The site addressed here, on a bacterial DUF4280 domain-containing protein, is made mostly of loops rich in proline, leucine, methionine and aromatic residues. Such a surface offers few polar side chains to fix a partner's orientation, so a binder has to match its shape with nonpolar groups and find hydrogen bonds where it can. The binder was a nanobody (VHH), numbered here sequentially along the chain, as is the target. All structures and binding changes described below were predicted by a computational model, not observed experimentally.

Target sequence: MKPLLIQGTMLKCSFGSAPAPLMVLPDKKVNSMLPVAVSADHVPFLNILPFGMCSNPANPMVMAATAAAMGALTPVPCIPCTAEAWSGACGKVKVKGKPALNLDARLNCLYGGSIQAAAPMQPTVLL

Starting nanobody: QVQLVESGGGLVQAGGSLRLSCTASGRTLDNYDWAWFRQAPGKEREFLATVMDIDDGTYYMDSVKGRFTISRDKGKNTVYLQMDSLKPEDTAVYYCTAFNLGYNFERYWGQGTQVTVSS

In silico complex, binder last:
Amino acid sequence: MKPLLIQGTMLKCSFGSAPAPLMVLPDKKVNSMLPVAVSADHVPFLNILPFGMCSNPANPMVMAATAAAMGALTPVPCIPCTAEAWSGACGKVKVKGKPALNLDARLNCLYGGSIQAAAPMQPTVLL
Amino acid sequence: QVQLVESGGGLVQAGGSLRLSCTASGRTLDNYDWAWFRQAPGKEREFLATVMDIDDGTYYMDSVKGRFTISRDKGKNTVYLQMDSLKPEDTAVYYCTAFNLGYNFERYWGQGTQVTVSS
């Protein structure tokens, strides 16, 4: 069984310049443990934080910055537009009635990025 | 130690305006990104707008774009949300947050301020 994702698991975006921690809201019944992430933990700037700069040429903000730079690819600050829930979650393990996330989980950004746990995964404790 | 305090909420008629403020105390949050969220009764907390540290760049969700403006005064350790053309569906508790994704991750939330828009 692949490891579950928890609060502070470092994520990466396929077009992001830096990883960012997954933020999972605390469950007071498990306050002595880091919360396990579920498929609903995808809300922009709540659960999913910016991945540094975005370099996707198909991102409209990158397209505009690149045009202003006379065609030189110009990254812009990441906006994690993660409107839909995580996919690829572990269906056998549920937390609060929702599938828990494991290393197979994937999350799409509307600006074209694909988000997943960073490899190799080393959980960071964030309180 | 660090506390974020929102202010400027209240009751306003539809079509009206309010300006929310969020001030950090305890220390200056110079290299932080700031964002506004809201939560209506029975609904999940919703992201609205952000101002990024790197270039003071701003981003807005479509539901508020053109009506709401986020701005920052670094000298006052304060971020603002100017809300124009308010609608009854804007009724919610409004929260600010500040975070830094550097080597030592930090995130703070305010306690919230109520905004009520009457029809």

In the starting model, the binder's framework residues Phe37, Phe47 and Trp109 lay against the target's Phe45–Leu46 segment, with CDR2 and CDR3 covering the surface to either side. Each variant was made from the parent, the best design up to that point, and compared with it.

## Variant 1: Tyr59Phe + Arg107Tyr

The binder's Tyr59, in CDR2, rested on target Ile79 and Tyr111 and hydrogen-bonded to the latter. Arg107, in CDR3, hydrogen-bonded to the backbone of target Phe45. Computationally, the binder carrying Tyr59Phe + Arg107Tyr bound very unfavorably compared with the parent. The model could not place it reliably. Both mutations removed a hydrogen-bonding group, a plausible cause, but this variant could not separate their effects.

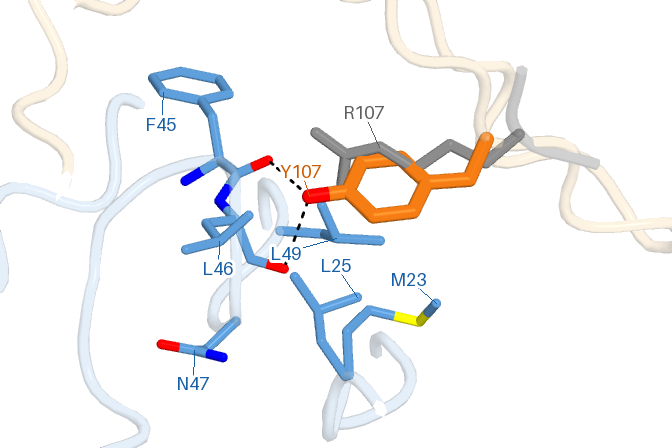
Arg107Tyr near target Met23, Phe45, Leu46 and Leu49, with the old side chain in gray, the new one in orange and the target's residues in blue. These views use one predicted model apiece and draw its polar contacts as dashes; some don't hold up in repeat predictions, and the text doesn't count them.

## Variant 2: Thr50Asn + Phe99Glu

Thr50 in CDR2 and Phe99 in CDR3 both touched the target's Phe45, and Phe99 also reached target Pro50. Together, Thr50Asn + Phe99Glu were predicted to strongly disfavor binding. No trustworthy complex emerged. Burying an amide and a carboxylate against a phenyl ring would strip them of water without offering good replacement partners, which may explain the loss.

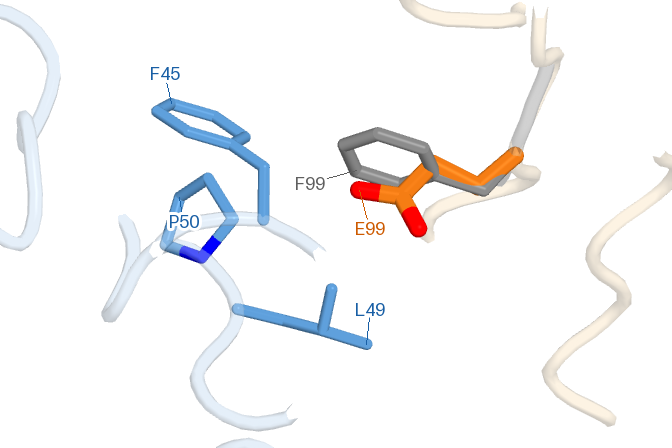
Phe99Glu beside target Phe45, Leu49 and Pro50, with the variant superimposed on the parent's pose.

## Variant 3: Arg107Tyr

This time the binder's Arg107, the donor to the target's Phe45 backbone, was mutated alone. With Arg107Tyr, affinity was expected to fall sharply. The binding position was again uncertain. This mutation was therefore enough to account for variant 1, leaving the effect of Tyr59Phe unknown. A rigid phenol probably could not reach the backbone as the flexible arginine did.

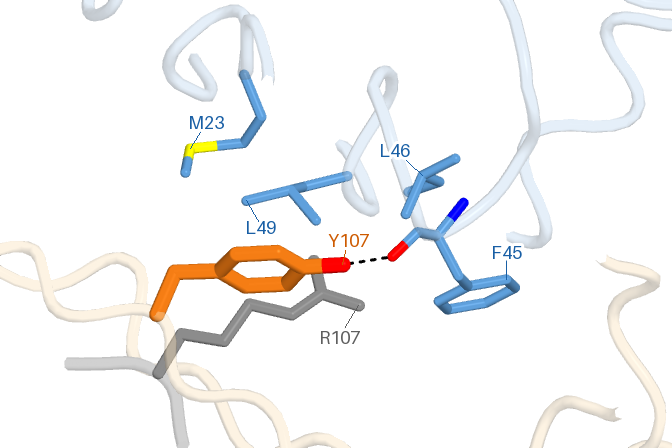
Arg107Tyr with target Met23, Phe45, Leu46 and Leu49.

## Variant 4: Phe99Leu + Phe105Met

Both mutations replaced CDR3 phenylalanines: Phe99 lay on target Phe45 and Pro50, and Phe105 on target Met23, Leu49 and Leu126. Once they were introduced, the modelled interaction weakened greatly. The new side chains could not be assigned dependable contacts. Both were still nonpolar, which suggested that ring size or flatness mattered at one or both positions.

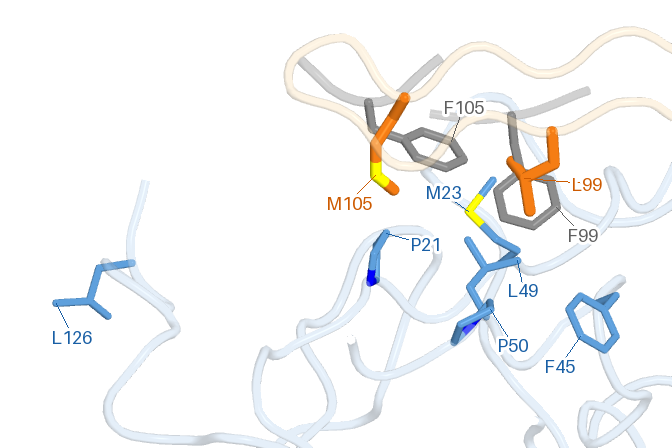
Phe99Leu + Phe105Met among target Met23, Phe45, Leu49, Pro50 and Leu126.

## Variant 5: Phe99Leu + Phe105Leu

Here leucine replaced both rings, the binder's Phe99 over target Phe45 and Pro50 and its Phe105 over target Met23, Leu49 and Leu126. In the computation, this binder compared very unfavorably with the parent. Its docking was unresolved. A branched side chain at 105 did not rescue the pair, although the shared Phe99Leu could have caused both losses.

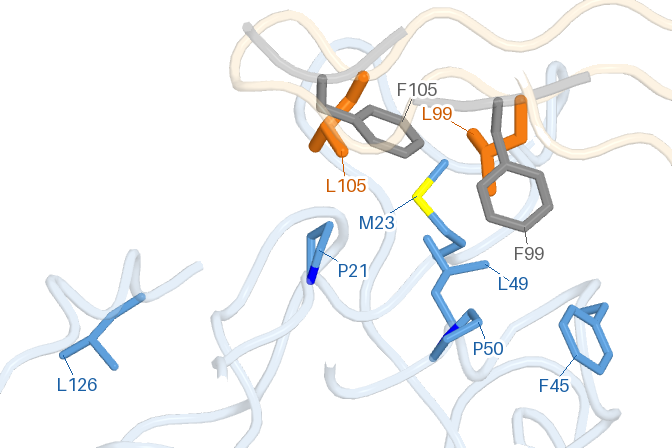
Phe99Leu + Phe105Leu with target Met23, Phe45, Leu49, Pro50 and Leu126.

## Variant 6: Thr50Ala + Phe105His

The binder's Thr50 bordered target Phe45, while its Phe105 covered target Met23, Leu49 and Leu126. Thr50Ala + Phe105His heavily disfavored binding in the prediction. No arrangement of the two proteins was convincing. Alanine may have left a gap, and histidine put a smaller, polar ring against oily side chains. Either could have been responsible.

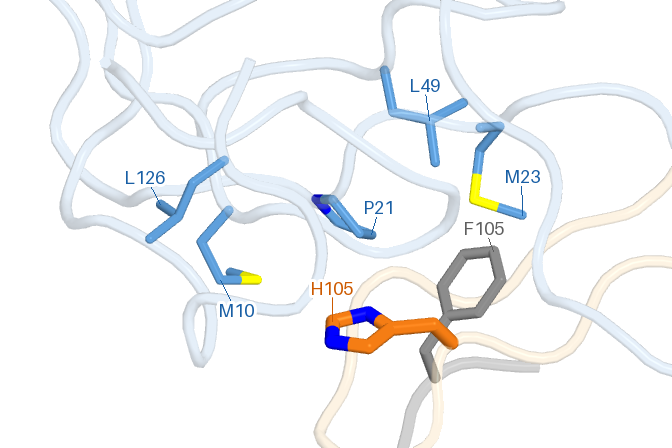
Phe105His near target Pro21, Met23, Leu49 and Leu126.

## Variant 7: Phe105Ile + Arg107His

This pair altered CDR3 at Phe105, on the target's Met23–Leu49–Leu126 patch, and at Arg107, bonded to the target's Phe45 backbone. For a binder carrying both mutations, a steep drop in affinity was predicted. The model gave no reliable contacts. Histidine can donate a hydrogen bond but has much less reach than arginine, and isoleucine lacks a flat face, so both may have contributed.

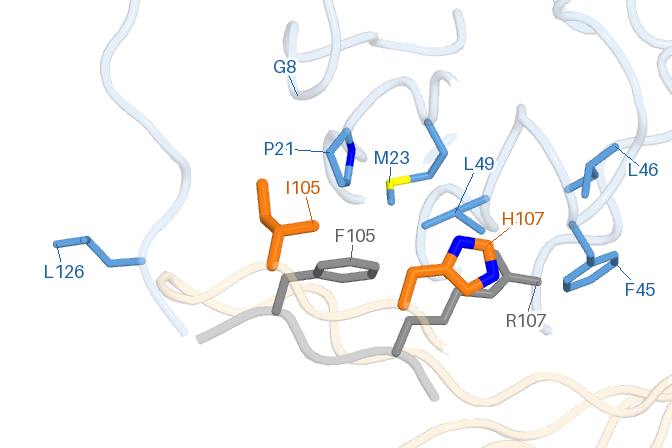
Phe105Ile + Arg107His with target Met23, Phe45, Leu46, Leu49 and Leu126.

## Variant 8: Ile54Arg

The binder's Ile54, in CDR2, leaned on target Pro77. Once Ile54Arg was introduced, the predicted interaction persisted essentially unaltered, and the parent was retained. The arginine lay against target Met53 instead. Its aliphatic stem probably traded one modest contact for another while the charge stayed in water, as would suit a position at the rim of the interface.

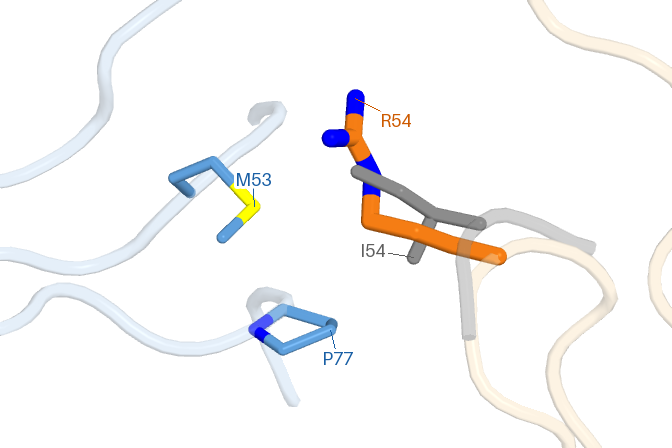
Ile54Arg beside target Met53 and Pro77.

## Variant 9: Ile54Asp + Phe99Val

The binder's Ile54 touched target Pro77, and its Phe99 touched target Phe45 and Pro50. Computationally, Ile54Asp + Phe99Val bound far less favorably than the parent. The complex was poorly defined. Since position 54 had accepted arginine, shrinking Phe99 was the likelier cause, but a short, acidic side chain at 54 might have carried its own cost.

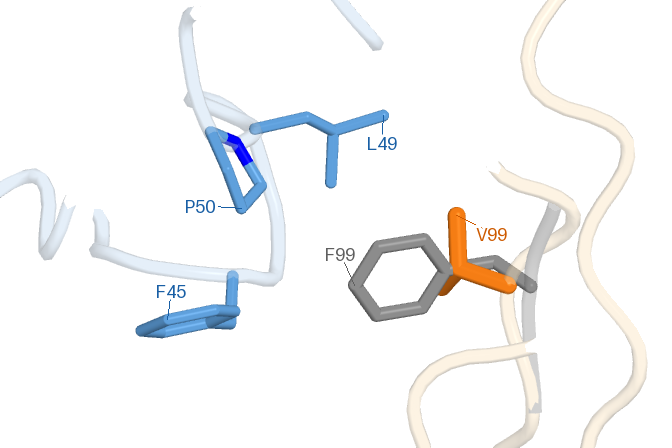
Phe99Val near target Phe45, Leu49 and Pro50, with the variant overlaid on the parent's pose.

## Variant 10: Phe105Tyr + Arg107Trp

The binder's Phe105 met target Met23, Leu49 and Leu126, close to where Arg107 bonded to the target's Phe45 backbone. Phe105Tyr + Arg107Trp within this CDR3 stretch were computed to disfavor binding by a wide margin. The variant had no well-supported binding mode. As with tyrosine, a bulky ring at 107 probably could not reproduce the backbone bond, though the mutation at 105 may have added to the loss.

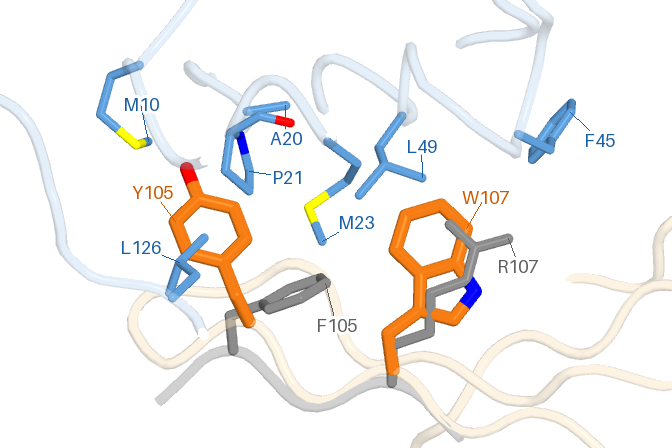
Phe105Tyr + Arg107Trp with target Met23, Phe45, Leu49 and Leu126, the variant being laid onto the parent's pose.

## Variant 11: Phe105Tyr

This mutation added only a hydroxyl to the binder's ring that lay on target Met23, Leu49 and Leu126. With Phe105Tyr, affinity was expected to fall, though less steeply than in variant 10. The placement remained doubtful. The nonpolar patch presumably offered the hydroxyl neither room nor a partner.

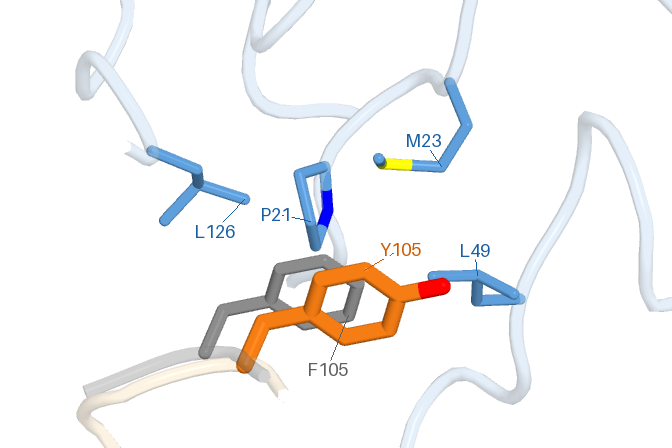
Phe105Tyr among target Pro21, Met23, Leu49 and Leu126.

## Variant 12: Arg107Lys

Lysine kept the positive charge of the binder's Arg107, which donated a hydrogen bond to the target's Phe45 backbone. Once Arg107Lys was introduced, the predicted interaction weakened drastically. The model did not settle on a credible complex. Charge alone was apparently insufficient, and the longer reach and planar array of donors in arginine's guanidinium group were probably what mattered.

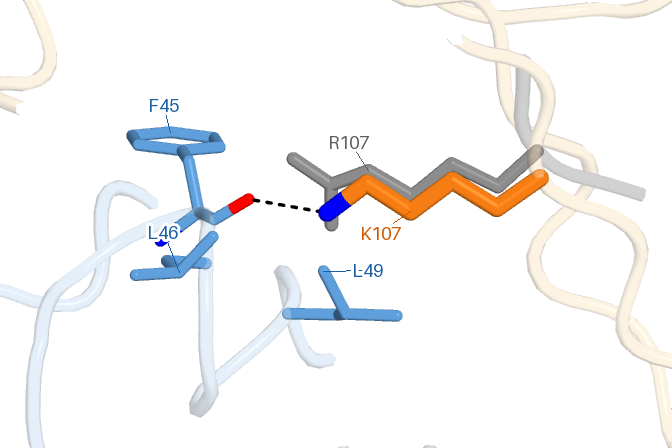
Arg107Lys near target Phe45, Leu46 and Leu49.

## Variant 13: Asp55Leu

The binder's Asp55, in CDR2, only grazed target Pro77. Computationally, the binder carrying Asp55Leu bound favorably compared with the parent, and it became the new parent. Leu55 settled against Pro77, and in CDR3 Leu101 gained a contact with target Pro21. A proline ring offers a carboxylate nothing to bond with, so a hydrocarbon neighbor likely suited it better.

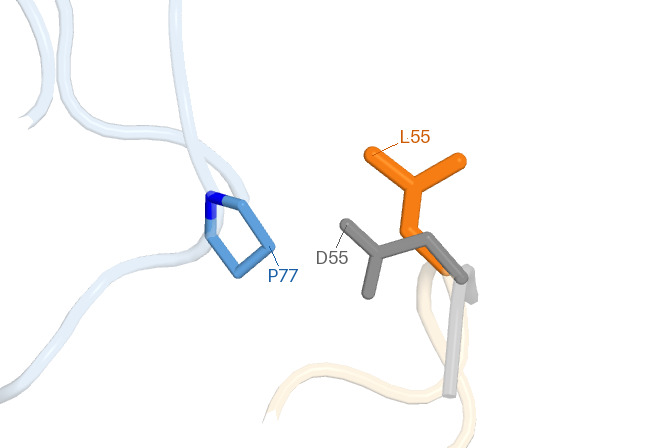
Asp55Leu next to target Pro77.

## Variant 14: Gly57Phe + Leu101Phe

In the parent, now carrying Leu55, Gly57 of CDR2 made no lasting contact with the target, and Leu101 of CDR3 touched target Pro21, Leu49 and Pro50. Gly57Phe + Leu101Phe were predicted to favor binding, and both were carried forward.

Phe57 spread over target Met61, Pro77 and Ile79, and the binder's Tyr59 also reached target Met61. Phe101 kept Leu49 and Pro50 but not Pro21. The binder's Leu55, Phe99 and Phe105 lost contact with target Pro77, Leu49 and Pro21, respectively. Covering unused nonpolar surface from position 57 was a plausible source of the gain, but neither mutation was tested alone.

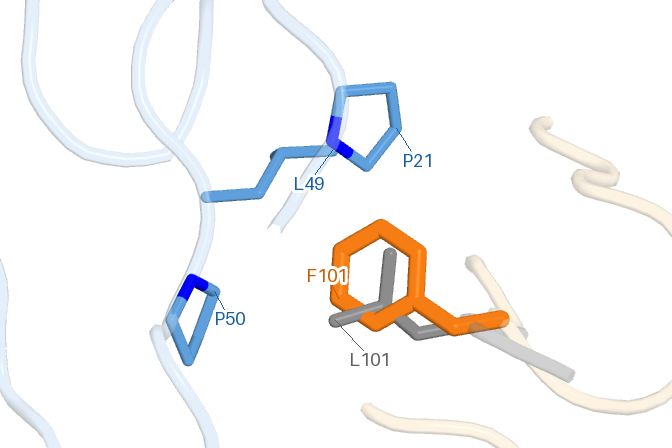
Leu101Phe with target Pro21, Leu49 and Pro50.

## Variant 15: Phe57His + Phe105Leu

The parent's Phe57 covered target Met61, Pro77 and Ile79, and its Phe105 lay on target Met23 and Leu49. With Phe57His + Phe105Leu, the expected affinity fell, so the parent was kept. His57 retained only Pro77, Leu105 shifted to target Pro21, and the binder's Phe101 lost target Pro50. Both smaller side chains gave up nonpolar contacts, so the cost may have been shared.

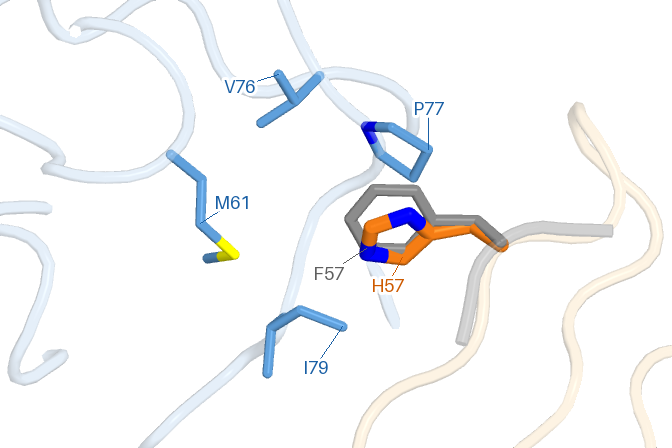
Phe57His near target Met61, Val76, Pro77 and Ile79.

## Variant 16: Ile54Val + Phe101Met

In the same parent, Ile54 touched target Met53 and Pro77, and Phe101 touched target Leu49 and Pro50. Once Ile54Val + Phe101Met were introduced, the modelled interaction strengthened greatly, and both mutations were kept.

Val54 made no persistent contact. Met101 held on to Leu49 and reached target Ala20 in place of Pro50, while the binder's Arg107 gained a contact with target Met23. A flexible methionine may have let CDR3 sit more snugly, but the two mutations were not separated, and these small contact changes did not fully explain so large a gain.

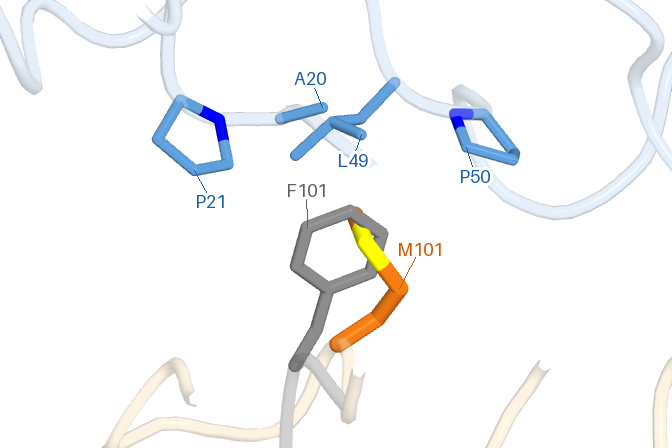
Phe101Met among target Ala20, Pro21, Leu49 and Pro50.

## The resulting design

The best design overall was variant 16, which differed from the start by Ile54Val + Asp55Leu + Gly57Phe + Leu101Met. It was predicted to bind far better than the starting nanobody, with a confidently modelled interface.

Final nanobody: QVQLVESGGGLVQAGGSLRLSCTASGRTLDNYDWAWFRQAPGKEREFLATVMDVLDFTYYMDSVKGRFTISRDKGKNTVYLQMDSLKPEDTAVYYCTAFNMGYNFERYWGQGTQVTVSS

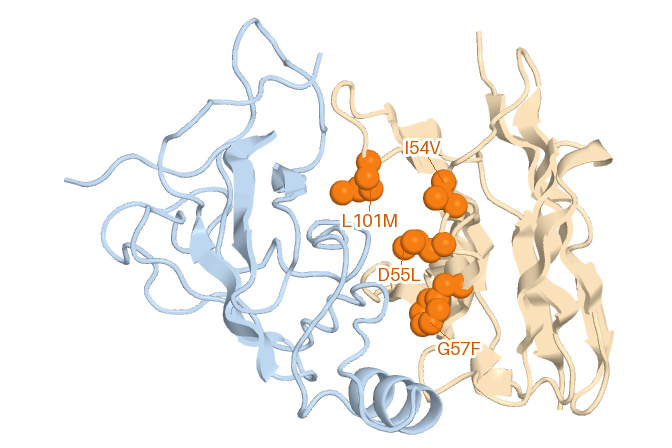
The final complex, with the target in pale blue, the binder in pale orange and the side chains that differ from the start as orange spheres.

## What the target wants from a binder

The predictions favored a nonpolar enclosure for the target's Phe45 and Leu46, supplied by the binder's Phe37, Phe47, Thr50, Met52, Phe99 and Trp109. Of these, only Thr50 and Phe99 were mutated, always alongside another mutation, and every such variant fared much worse.

They also favored arginine at binder position 107. In the final model it hydrogen-bonded to the backbone of target Phe45 and Leu46 and formed a salt bridge with target Asp27, and even lysine was a poor substitute in the starting design. Position 105 did best as phenylalanine, against target Met23 and Leu49.

Predicted gains came with nonpolar side chains around this core: Leu55 on target Met53 and Pro77, Phe57 on target Pro77 and Ile79, and Met101 on target Ala20 and Leu49, the latter two introduced only in pairs. The binder's Tyr59 retained its hydrogen bond to target Tyr111, and position 54 appeared tolerant of arginine or valine. The predictions argued against replacing Arg107, shrinking the rings at 99 and 105, or setting polar groups against the target's nonpolar patches.